The target here is a DUF559 domain-containing protein from Sphingomonadales (DUF means "domain of unknown function"), and the sequence may be one domain of a longer protein. The binder is a nanobody, numbered sequentially along the chain shown.

Target: MKRARYMRKNMTLPEVLLWQQIKGKKPKFRKQYPIGDYVVDFACTAARLLVEIDGKAHDMGDNPQRDIARQQLLEAKGWSVLRIPASEVLADPSAIAEGLLRKVSDQ

The nanobody faces the C-terminal part of this protein: the strand from Val81 to Pro85, helical residues including Ile68 to Glu75, Glu88 and Ala95 to Lys103, and loop residues such as Asp92 and Ser105. It is a mixed surface, with greasy spots (Leu82, Ile84, Pro85, Ile96) among acids (Glu75, Asp92, Glu98, Asp106) and bases (Arg83, Arg102, Lys103).

Starting nanobody: QVQLVESGGGLVQVGGSLRLSCVVSGSDARILIMGWYRQAPGKRREMVADIFIGGFTEYAGSVKGRFTISRDNAKKTSYLQMNNVKPEDTGVYYCRLYADGSYWGQGTQVTVSS

Predicted structure:
């Protein structure tokens, strides 16, 4: 199944580092969360927060119009969408994780 | 001890502009999220805007396109530029910080008058 290959691609290093910091913690995050036609890197369903690690879109940087449309669609469905640069996760994954956990705990 | 000091609040005419500032002092921790919340009389405190480390932003639907949040990491300051203000923007605006802890400012009043 060619579409399953896209969905089963391994997490990038920043995604692994962040997941290691948030897995098993409360509030619960899920990895590789399917929503509509998208698979997002992480989701906290209790807080309706989606998290994307940004830094691997096309080699020329980002695709801002596609990202804006995707974010607007998810926000219209009642989700908050947080995009985190991969470089920030790599610099200090535990600090990023602590901030995420605190934000979703304040719901 | 961490302190969050809001400034820039006051009276503003409908359709006008106002810029709020929040300065963080007393912390060397990496500031992951700086945000603004507001509370109108008789209503619950609501999120207005967040700006995350690396510059990504999130806005309440009611302010999207009118308000802009930014941050200056060197000054540990966030800014909320409020344009085309409406009467429903009246309320107390609170700075919010997520870092090695979760912190609130004391609030600054914004009053939109016709």
């Amino acid at each position: 199944m060619k579409r399953a290959r896209y969905m089963r691609k391994n997490m990038t290093l920043p995604e692994v580092l962040l997941w290691q910091q948030i897995k098993g913690k409360k509030p619960k995050f899920r990895k590789q969360y399917p929503i509509g036609d998208y698979v997002v890197d992480f989701a906290c369903t209790a807080a309706r927060l989606l998290v994307e690690i940004d830094g691997k879109a096309h080699d020329m940087g980002d695709n801002p119009q596609r990202d804006i449309a995707r974010q607007q669609l998810l926000e219209a469905k009642g989700w908050s969408v947080l995009r985190i640069p991969a470089s920030e996760v790599l610099a200090d994954p535990s600090a990023i994780a602590e901030g995420l956990l605190r934000k979703v705990s304040d719901q | 001890q961490v302190q969050l000091v809001e400034s820039g609040g006051g009276l503003v005419q409908v359709g006008g502009s106002l810029r709020l500032s929040c300065v963080v002092s007393g912390s060397d921790a990496r500031i992951l999220i700086m945000g603004w919340y507001r509370q109108a009389p008789g209503k619950r405190r609501e999120m207005v805007a967040d700006i995350f480390i690396g510059g990504f932003t999130e806005y309440a639907g009611s302010v999207k396109g009118r308000f802009t949040i930014s941050r200056d990491n060197a000054k540990k300051t966030s800014y909320l530029q409020m344009n085309n203000v409406k009467p429903e923007d009246t309320g107390v605006y609170y700075c919010r910080l997520y870092a090695d802890g979760s912190y609130w400012g004391q609030g600054t009043q914004v009053t939109v008058s016709s």

In the starting model, binder Arg30 (CDR1) paired with target Asp92, Asp50 (CDR2) with Lys103, Lys64 (framework) with Glu75, and Arg96 (CDR3) with Asp106. Phe52 and Phe56 (CDR2) covered the strand, while Tyr98 (CDR3) lay over Arg102 and Lys103. Structures and binding effects alike came from a structure prediction model's scoring of the interface; nothing was measured. Each mutant below was built on the incumbent, meaning the best design so far.

In the S102K mutant, recognition of the target was predicted to be better. Position 102 is in CDR3, near the target's C-terminal end. The serine had only a hydrogen bond to Asp106; the lysine formed a salt bridge with Asp106, hydrogen-bonded to Ser105 and lay along Arg102. Its length and positive charge probably explain the gain. This change was carried forward.

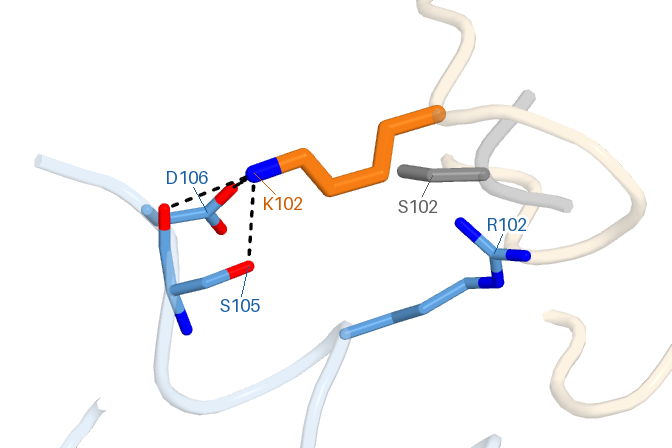
S102K, with the old side chain in gray, the new one in orange and target residues Arg102, Ser105 and Asp106 in blue. Each close-up shows one of several predicted models, with close polar atoms joined by dashes; the description keeps to bonds found in a majority of the models.

The D100G change, also in CDR3, was predicted to compromise affinity for the target badly. Asp100 had only slight contact with target Arg102, and the model could not place the glycine reliably. So small a contact doesn't explain so large a drop. Losing a negative charge near an arginine may have contributed. The incumbent stayed.

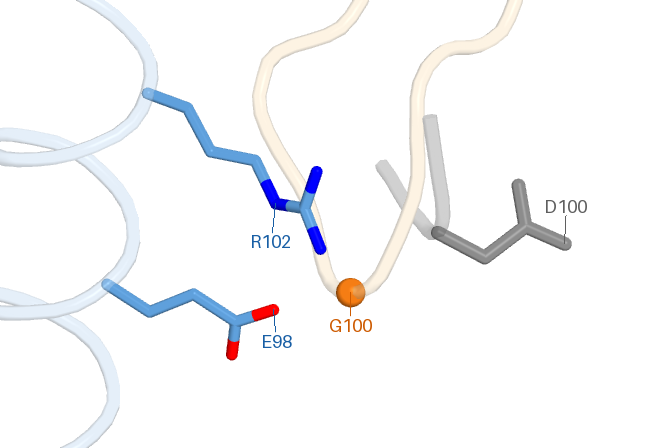
D100G in CDR3, shown with target residues Glu98 and Arg102.

Next up was F56P, in CDR2. This binder was predicted to bind far more weakly than the incumbent. Phe56 had touched Leu82, Ile84, Pro85, Glu88 and Ile96 on the target, a broad and largely greasy patch. The proline had no reliable placement there. It is smaller and has no aromatic ring, so it probably couldn't cover the same surface. The change was dropped.

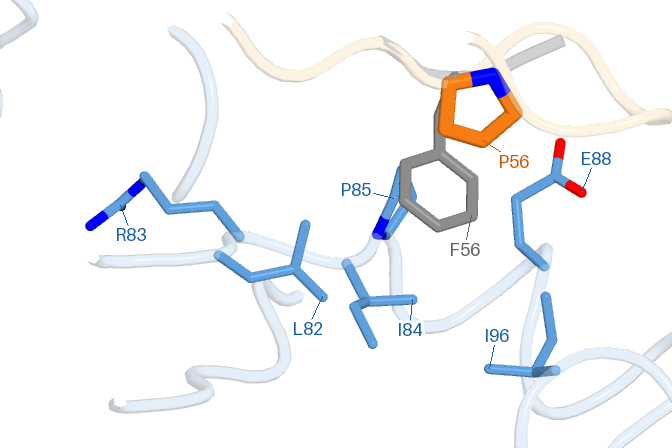
F56P laid onto the earlier design's pose, with target residues Leu82, Arg83, Ile84, Pro85, Glu88 and Ile96.

In the K102Y mutant, recognition of the target was predicted to be much poorer. Tyr102 still touched Arg102 and Asp106, but the salt bridge to Asp106 and the hydrogen bond to Ser105 were gone. Binder Phe52 also lost Leu82, and Phe56 lost Pro85. Tyrosine carries no positive charge to pair with Asp106, which is a likely part of the cost. Lys102 stayed in the incumbent.

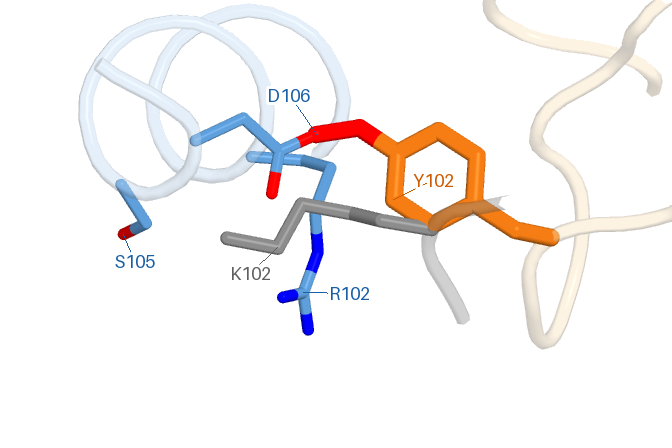
K102Y, shown with target residues Arg102, Ser105 and Asp106.

The paired Y98G and A99P changes, neighbors in CDR3, were together predicted to compromise affinity for the target severely. Tyr98 had covered Arg102 and Lys103 and hydrogen-bonded to Asp106, while Ala99 gave a backbone hydrogen bond to Arg102. Neither replacement was placed with confidence. Glycine has no side chain to cover anything, and proline has no backbone N-H to offer, but the pair can't be separated. Both were discarded.

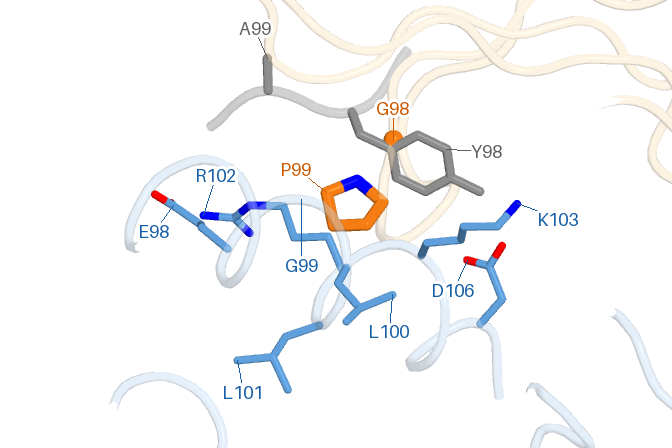
Y98G and A99P laid onto the earlier design's pose, near target residues Arg102, Lys103 and Asp106.

Then came F52W, in CDR2. This binder was predicted to bind more strongly than the incumbent. Phe52 had touched only Leu82; Trp52 kept that contact and added Ile96, Gly99 and Leu100. The larger aromatic side chain probably covered more of this greasy patch. Trp52 joined Lys102 in the incumbent.

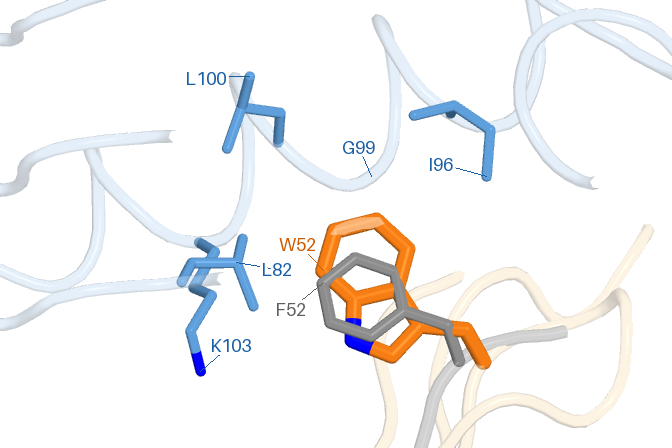
F52W, shown with target residues Leu82, Ile96, Gly99, Leu100 and Lys103.

In the R96L mutant, recognition of the target was predicted to be poorer. Arg96, in CDR3, had formed a salt bridge with Asp106. Leu96 made no steady contact with the target, and neighboring Lys102 lost its contact with Arg102. Leucine can neither pair with an acid nor hydrogen-bond through its side chain, a possible reason for the drop. Arg96 was kept.

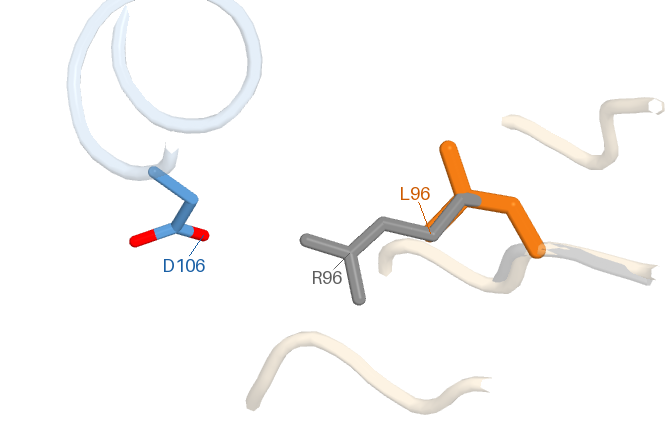
R96L, shown with target residue Asp106.

The G55D and Y98S changes, one in CDR2 and one in CDR3, were together predicted to compromise affinity for the target. Gly55 had grazed Glu88, and Asp55 found no steady partner. Ser98 kept only a trace of contact with Arg102, where Tyr98 had covered Arg102, Lys103 and Asp106. Ile53 gained Ala95, but Trp52 lost Ile96. Serine's small size probably hurt, though the share owed to each change is unknown. Neither was kept.

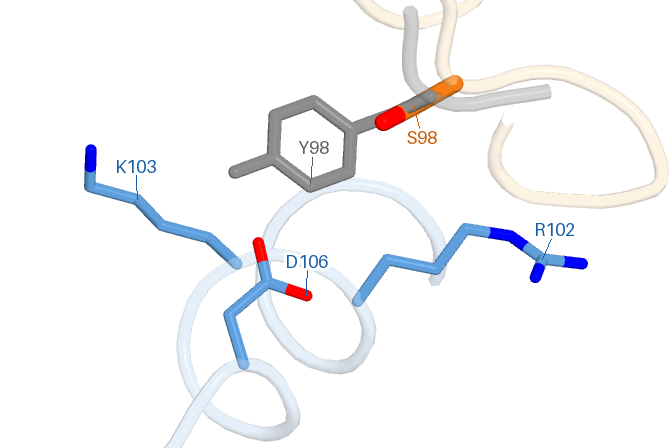
Y98S, from the mutant that also carried G55D, with target residues Arg102, Lys103 and Asp106.

Another change at the same CDR3 position was Y98R. This binder was predicted to bind far more weakly than the incumbent. Arg98 did form a salt bridge with Asp106 and still touched Arg102, but contact with Lys103 was lost, and so was Lys102's contact with Arg102. Adding positive charge beside the target's Arg102 and Lys103 was probably unfavorable. Tyr98 remained.

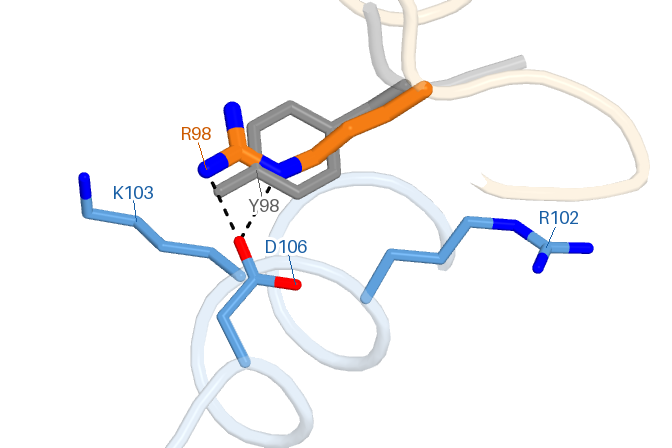
Y98R, shown with target residues Arg102, Lys103 and Asp106.

In the D100W mutant, recognition of the target was predicted to be much poorer. Asp100 had made a backbone hydrogen bond to Arg102, and the model had no dependable position for the tryptophan. As with glycine here, the negative charge was lost, which may matter near Arg102, but the listed contacts don't settle the cause. Asp100 stayed.

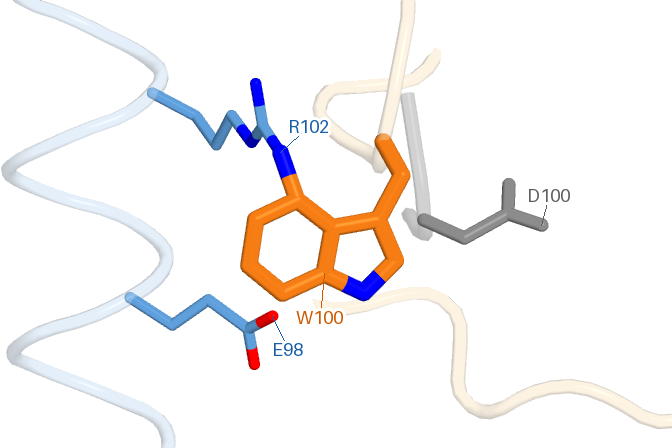
D100W, shown with target residues Glu98 and Arg102.

The R30G change, in CDR1, was predicted to compromise affinity for the target heavily. Arg30 had held a salt bridge with Asp92. Glycine has no side chain to replace it, and its own placement was uncertain. Losing that charge pairing is the likeliest reason. The incumbent was unchanged.

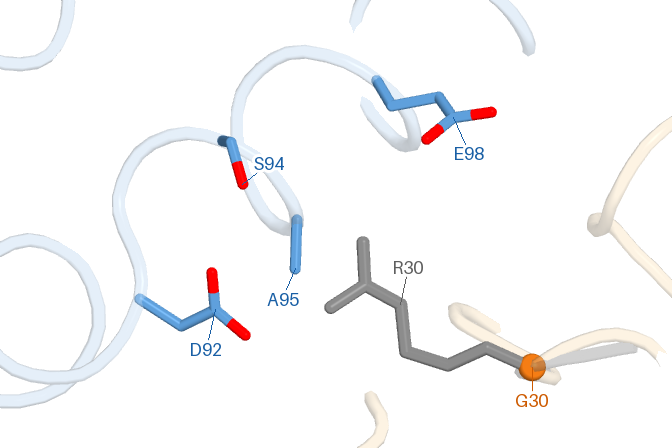
R30G laid onto the earlier design's pose, with target residues Asp92, Ser94, Ala95 and Glu98.

CDR2 came up again with F56V. This binder was predicted to bind more weakly than the incumbent. Phe56 had touched Ile84, Pro85, Glu88 and Ile96, whereas Val56 held no steady contact. The whole pose shifted: Arg30 swapped its salt bridge from Asp92 to Glu88, and Leu32 lost Ala95 and Glu98. Valine is greasy too, but probably too small to fill the ring's place. Phe56 was retained.

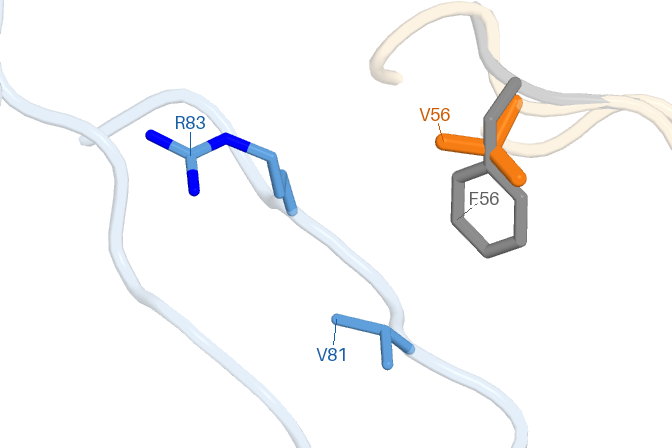
F56V, with the old binder laid onto the new pose and target residues Val81 and Arg83 drawn.

In the Y98F mutant, recognition of the target was predicted to be intact, about level with the incumbent. Phe98 still covered Arg102, Lys103 and Asp106. The hydrogen bond to Asp106 went, as did Lys102's salt bridge with that same acid. The aromatic ring, common to both residues, probably does most of the work. With no clear gain, the incumbent kept Tyr98.

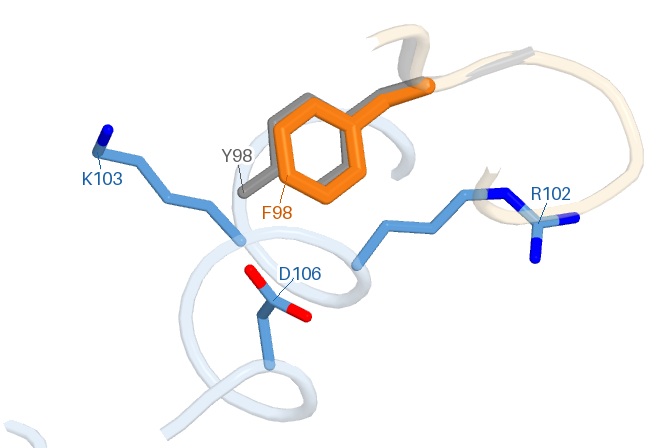
Y98F, shown with target residues Arg102, Lys103 and Asp106.

The F56M change was predicted to compromise affinity for the target severely. Met56 still touched Ile84 and Pro85 but lost Glu88 and Ile96, and Asp100's backbone hydrogen bond to Arg102 disappeared as well. Methionine is greasy and fairly large but not aromatic, so it probably covered the patch less well. Phe56 stayed.

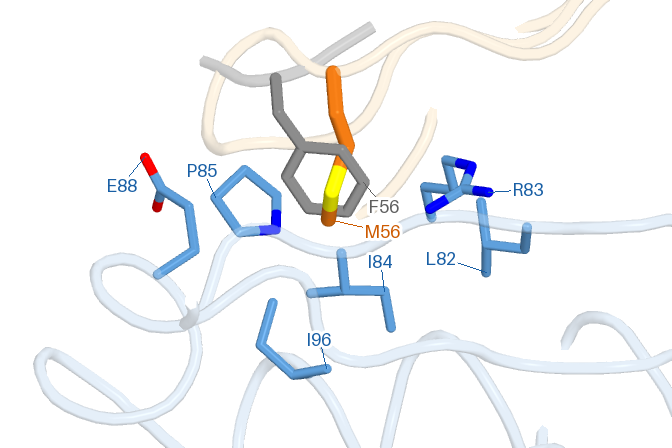
F56M, shown with target residues Leu82, Arg83, Ile84, Pro85, Glu88 and Ile96.

Next, E58N in CDR2 was combined with R96S in CDR3. This binder was predicted to bind more strongly than the incumbent. Glu58 had paired with Lys103; Asn58 gave that up, kept Leu82 and hydrogen-bonded to the backbone of Arg83. Ser96 lost the salt bridge to Asp106 and made no steady contact. Tyr59 and Gly61 gained backbone hydrogen bonds to the helix at Gln71, Gln72 and Glu75, while Tyr98 let go of Asp106. The new hydrogen bonds plausibly outweighed the lost charge pairs, but the two changes weren't tested apart. Both were carried forward.

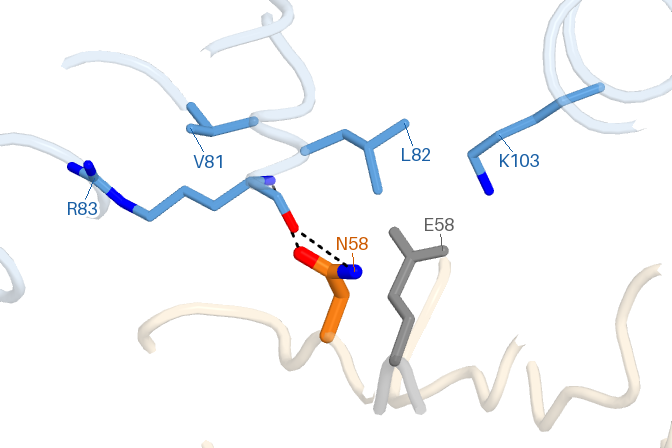
E58N, from the mutant that also carried R96S, with target residues Val81, Leu82, Arg83 and Lys103.

In the L32M mutant, recognition of the target was predicted to be poorer. Leu32, in CDR1, had rested against Glu98 and Gly99; Met32 touched Ala95 instead. Arg30 lost its salt bridge with Asp92, and Lys102 lost Arg102 and Lys103. Both side chains are greasy, so the difference probably lies in shape rather than polarity. Leu32 was kept.

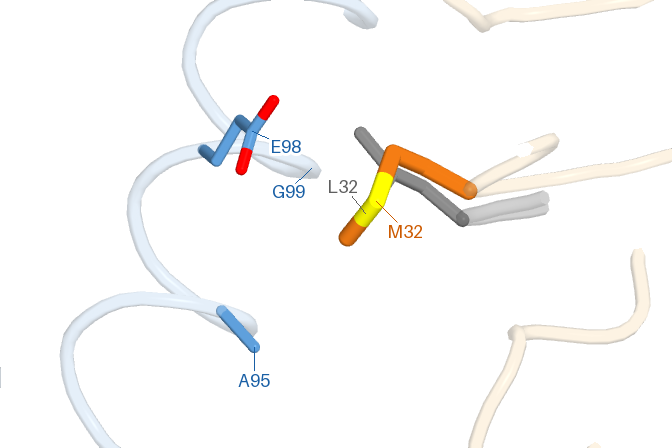
L32M, shown with target residues Ala95, Glu98 and Gly99.

The R30L and G54Y changes, in CDR1 and CDR2, were together predicted to compromise affinity for the target severely. Arg30 had been pairing with both Asp92 and Glu98, and Leu30 found no steady contact. Tyr54 did gain a hydrogen bond and contact with Asp92. Uncharged leucine can't pair with acids, which probably hurt, though Tyr54's share is unknown. Neither change was adopted.

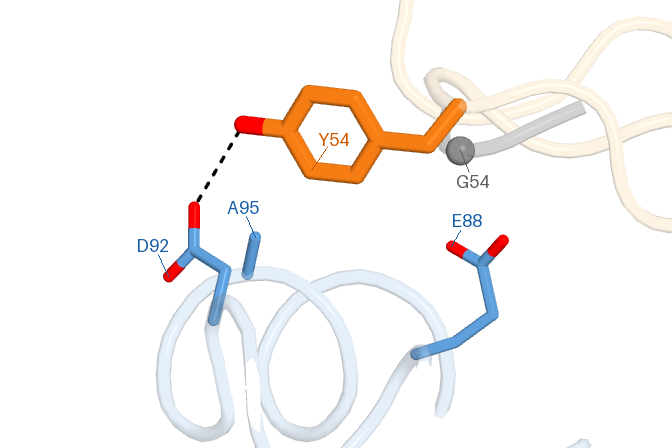
G54Y, from the mutant that also carried R30L, with target residues Glu88, Asp92 and Ala95.

Last came G54L in CDR2 with Y98T in CDR3. This binder was predicted to bind far more weakly than the incumbent. Leu54 gained Ile96, but Thr98 kept only Arg102 and lost Lys103. Leu32 also lost Gly99, and Lys102 lost Arg102. The missing aromatic ring at 98 is a probable factor, but the effects of the two changes can't be divided. The incumbent stood.

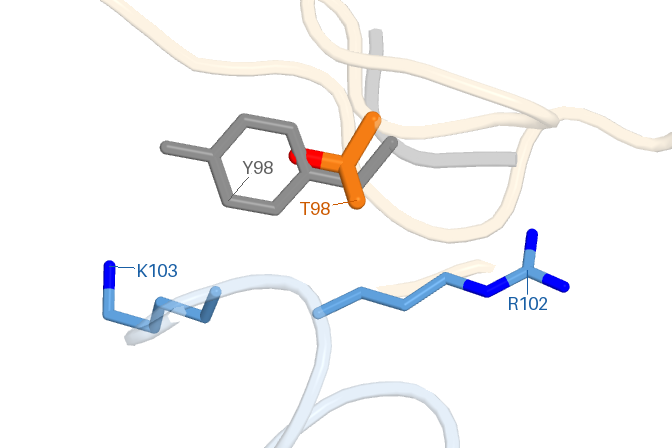
Y98T, from the mutant that also carried G54L, with target residues Arg102 and Lys103.

The overall best design was therefore the starting nanobody plus S102K, F52W, E58N and R96S, predicted to be far better than the start.

Final nanobody: QVQLVESGGGLVQVGGSLRLSCVVSGSDARILIMGWYRQAPGKRREMVADIWIGGFTNYAGSVKGRFTISRDNAKKTSYLQMNNVKPEDTGVYYCSLYADGKYWGQGTQVTVSS

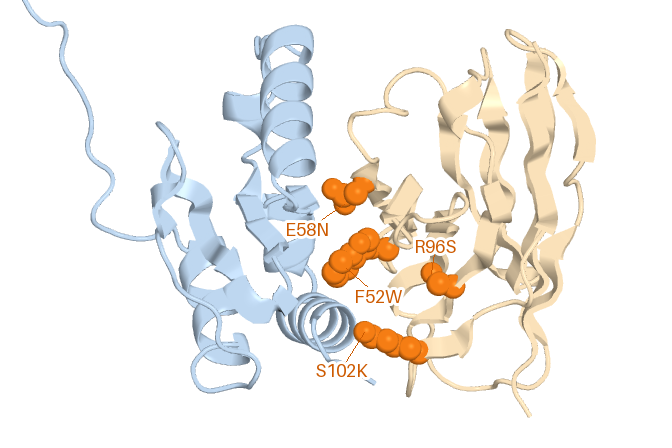
The whole final complex, with the target in pale blue, the binder in pale orange and the side chains that differ from the start as orange spheres.

So, what do the predictions favor against this target? Aromatic residues on the greasy patch, first of all. Phe56 covered Ile84, Pro85, Glu88 and Ile96, and proline, valine and methionine all fell short there. At 52, tryptophan reached more of Leu82, Ile96, Gly99 and Leu100 than phenylalanine did. At 98, an aromatic ring over Arg102 and Lys103 seemed to matter more than the hydroxyl: phenylalanine held level and arginine did badly. Glycine, serine and threonine did poorly too, though each came with a second change.

Next, positive charge facing the acids. Arg30 sat opposite Asp92 and Glu98, and glycine there was costly; leucine was too, alongside G54Y. Lysine at 102 beat both serine and tyrosine, although its salt bridge to Asp106 was absent from the final model, where it hydrogen-bonded to the backbone of Ser105 instead. Leu32 was favored over methionine, and Asp100 over glycine or tryptophan, for reasons the contacts leave unclear.

Not every salt bridge was worth protecting. Asn58 and Ser96 together gave up two and still came out ahead, with a side-chain hydrogen bond to the Arg83 backbone; leucine at 96, tested alone, did worse than arginine. The things to avoid, then, are small or non-aromatic side chains at 56, extra positive charge at 98, and loss of the arginine at 30. All of this remains prediction until someone measures binding.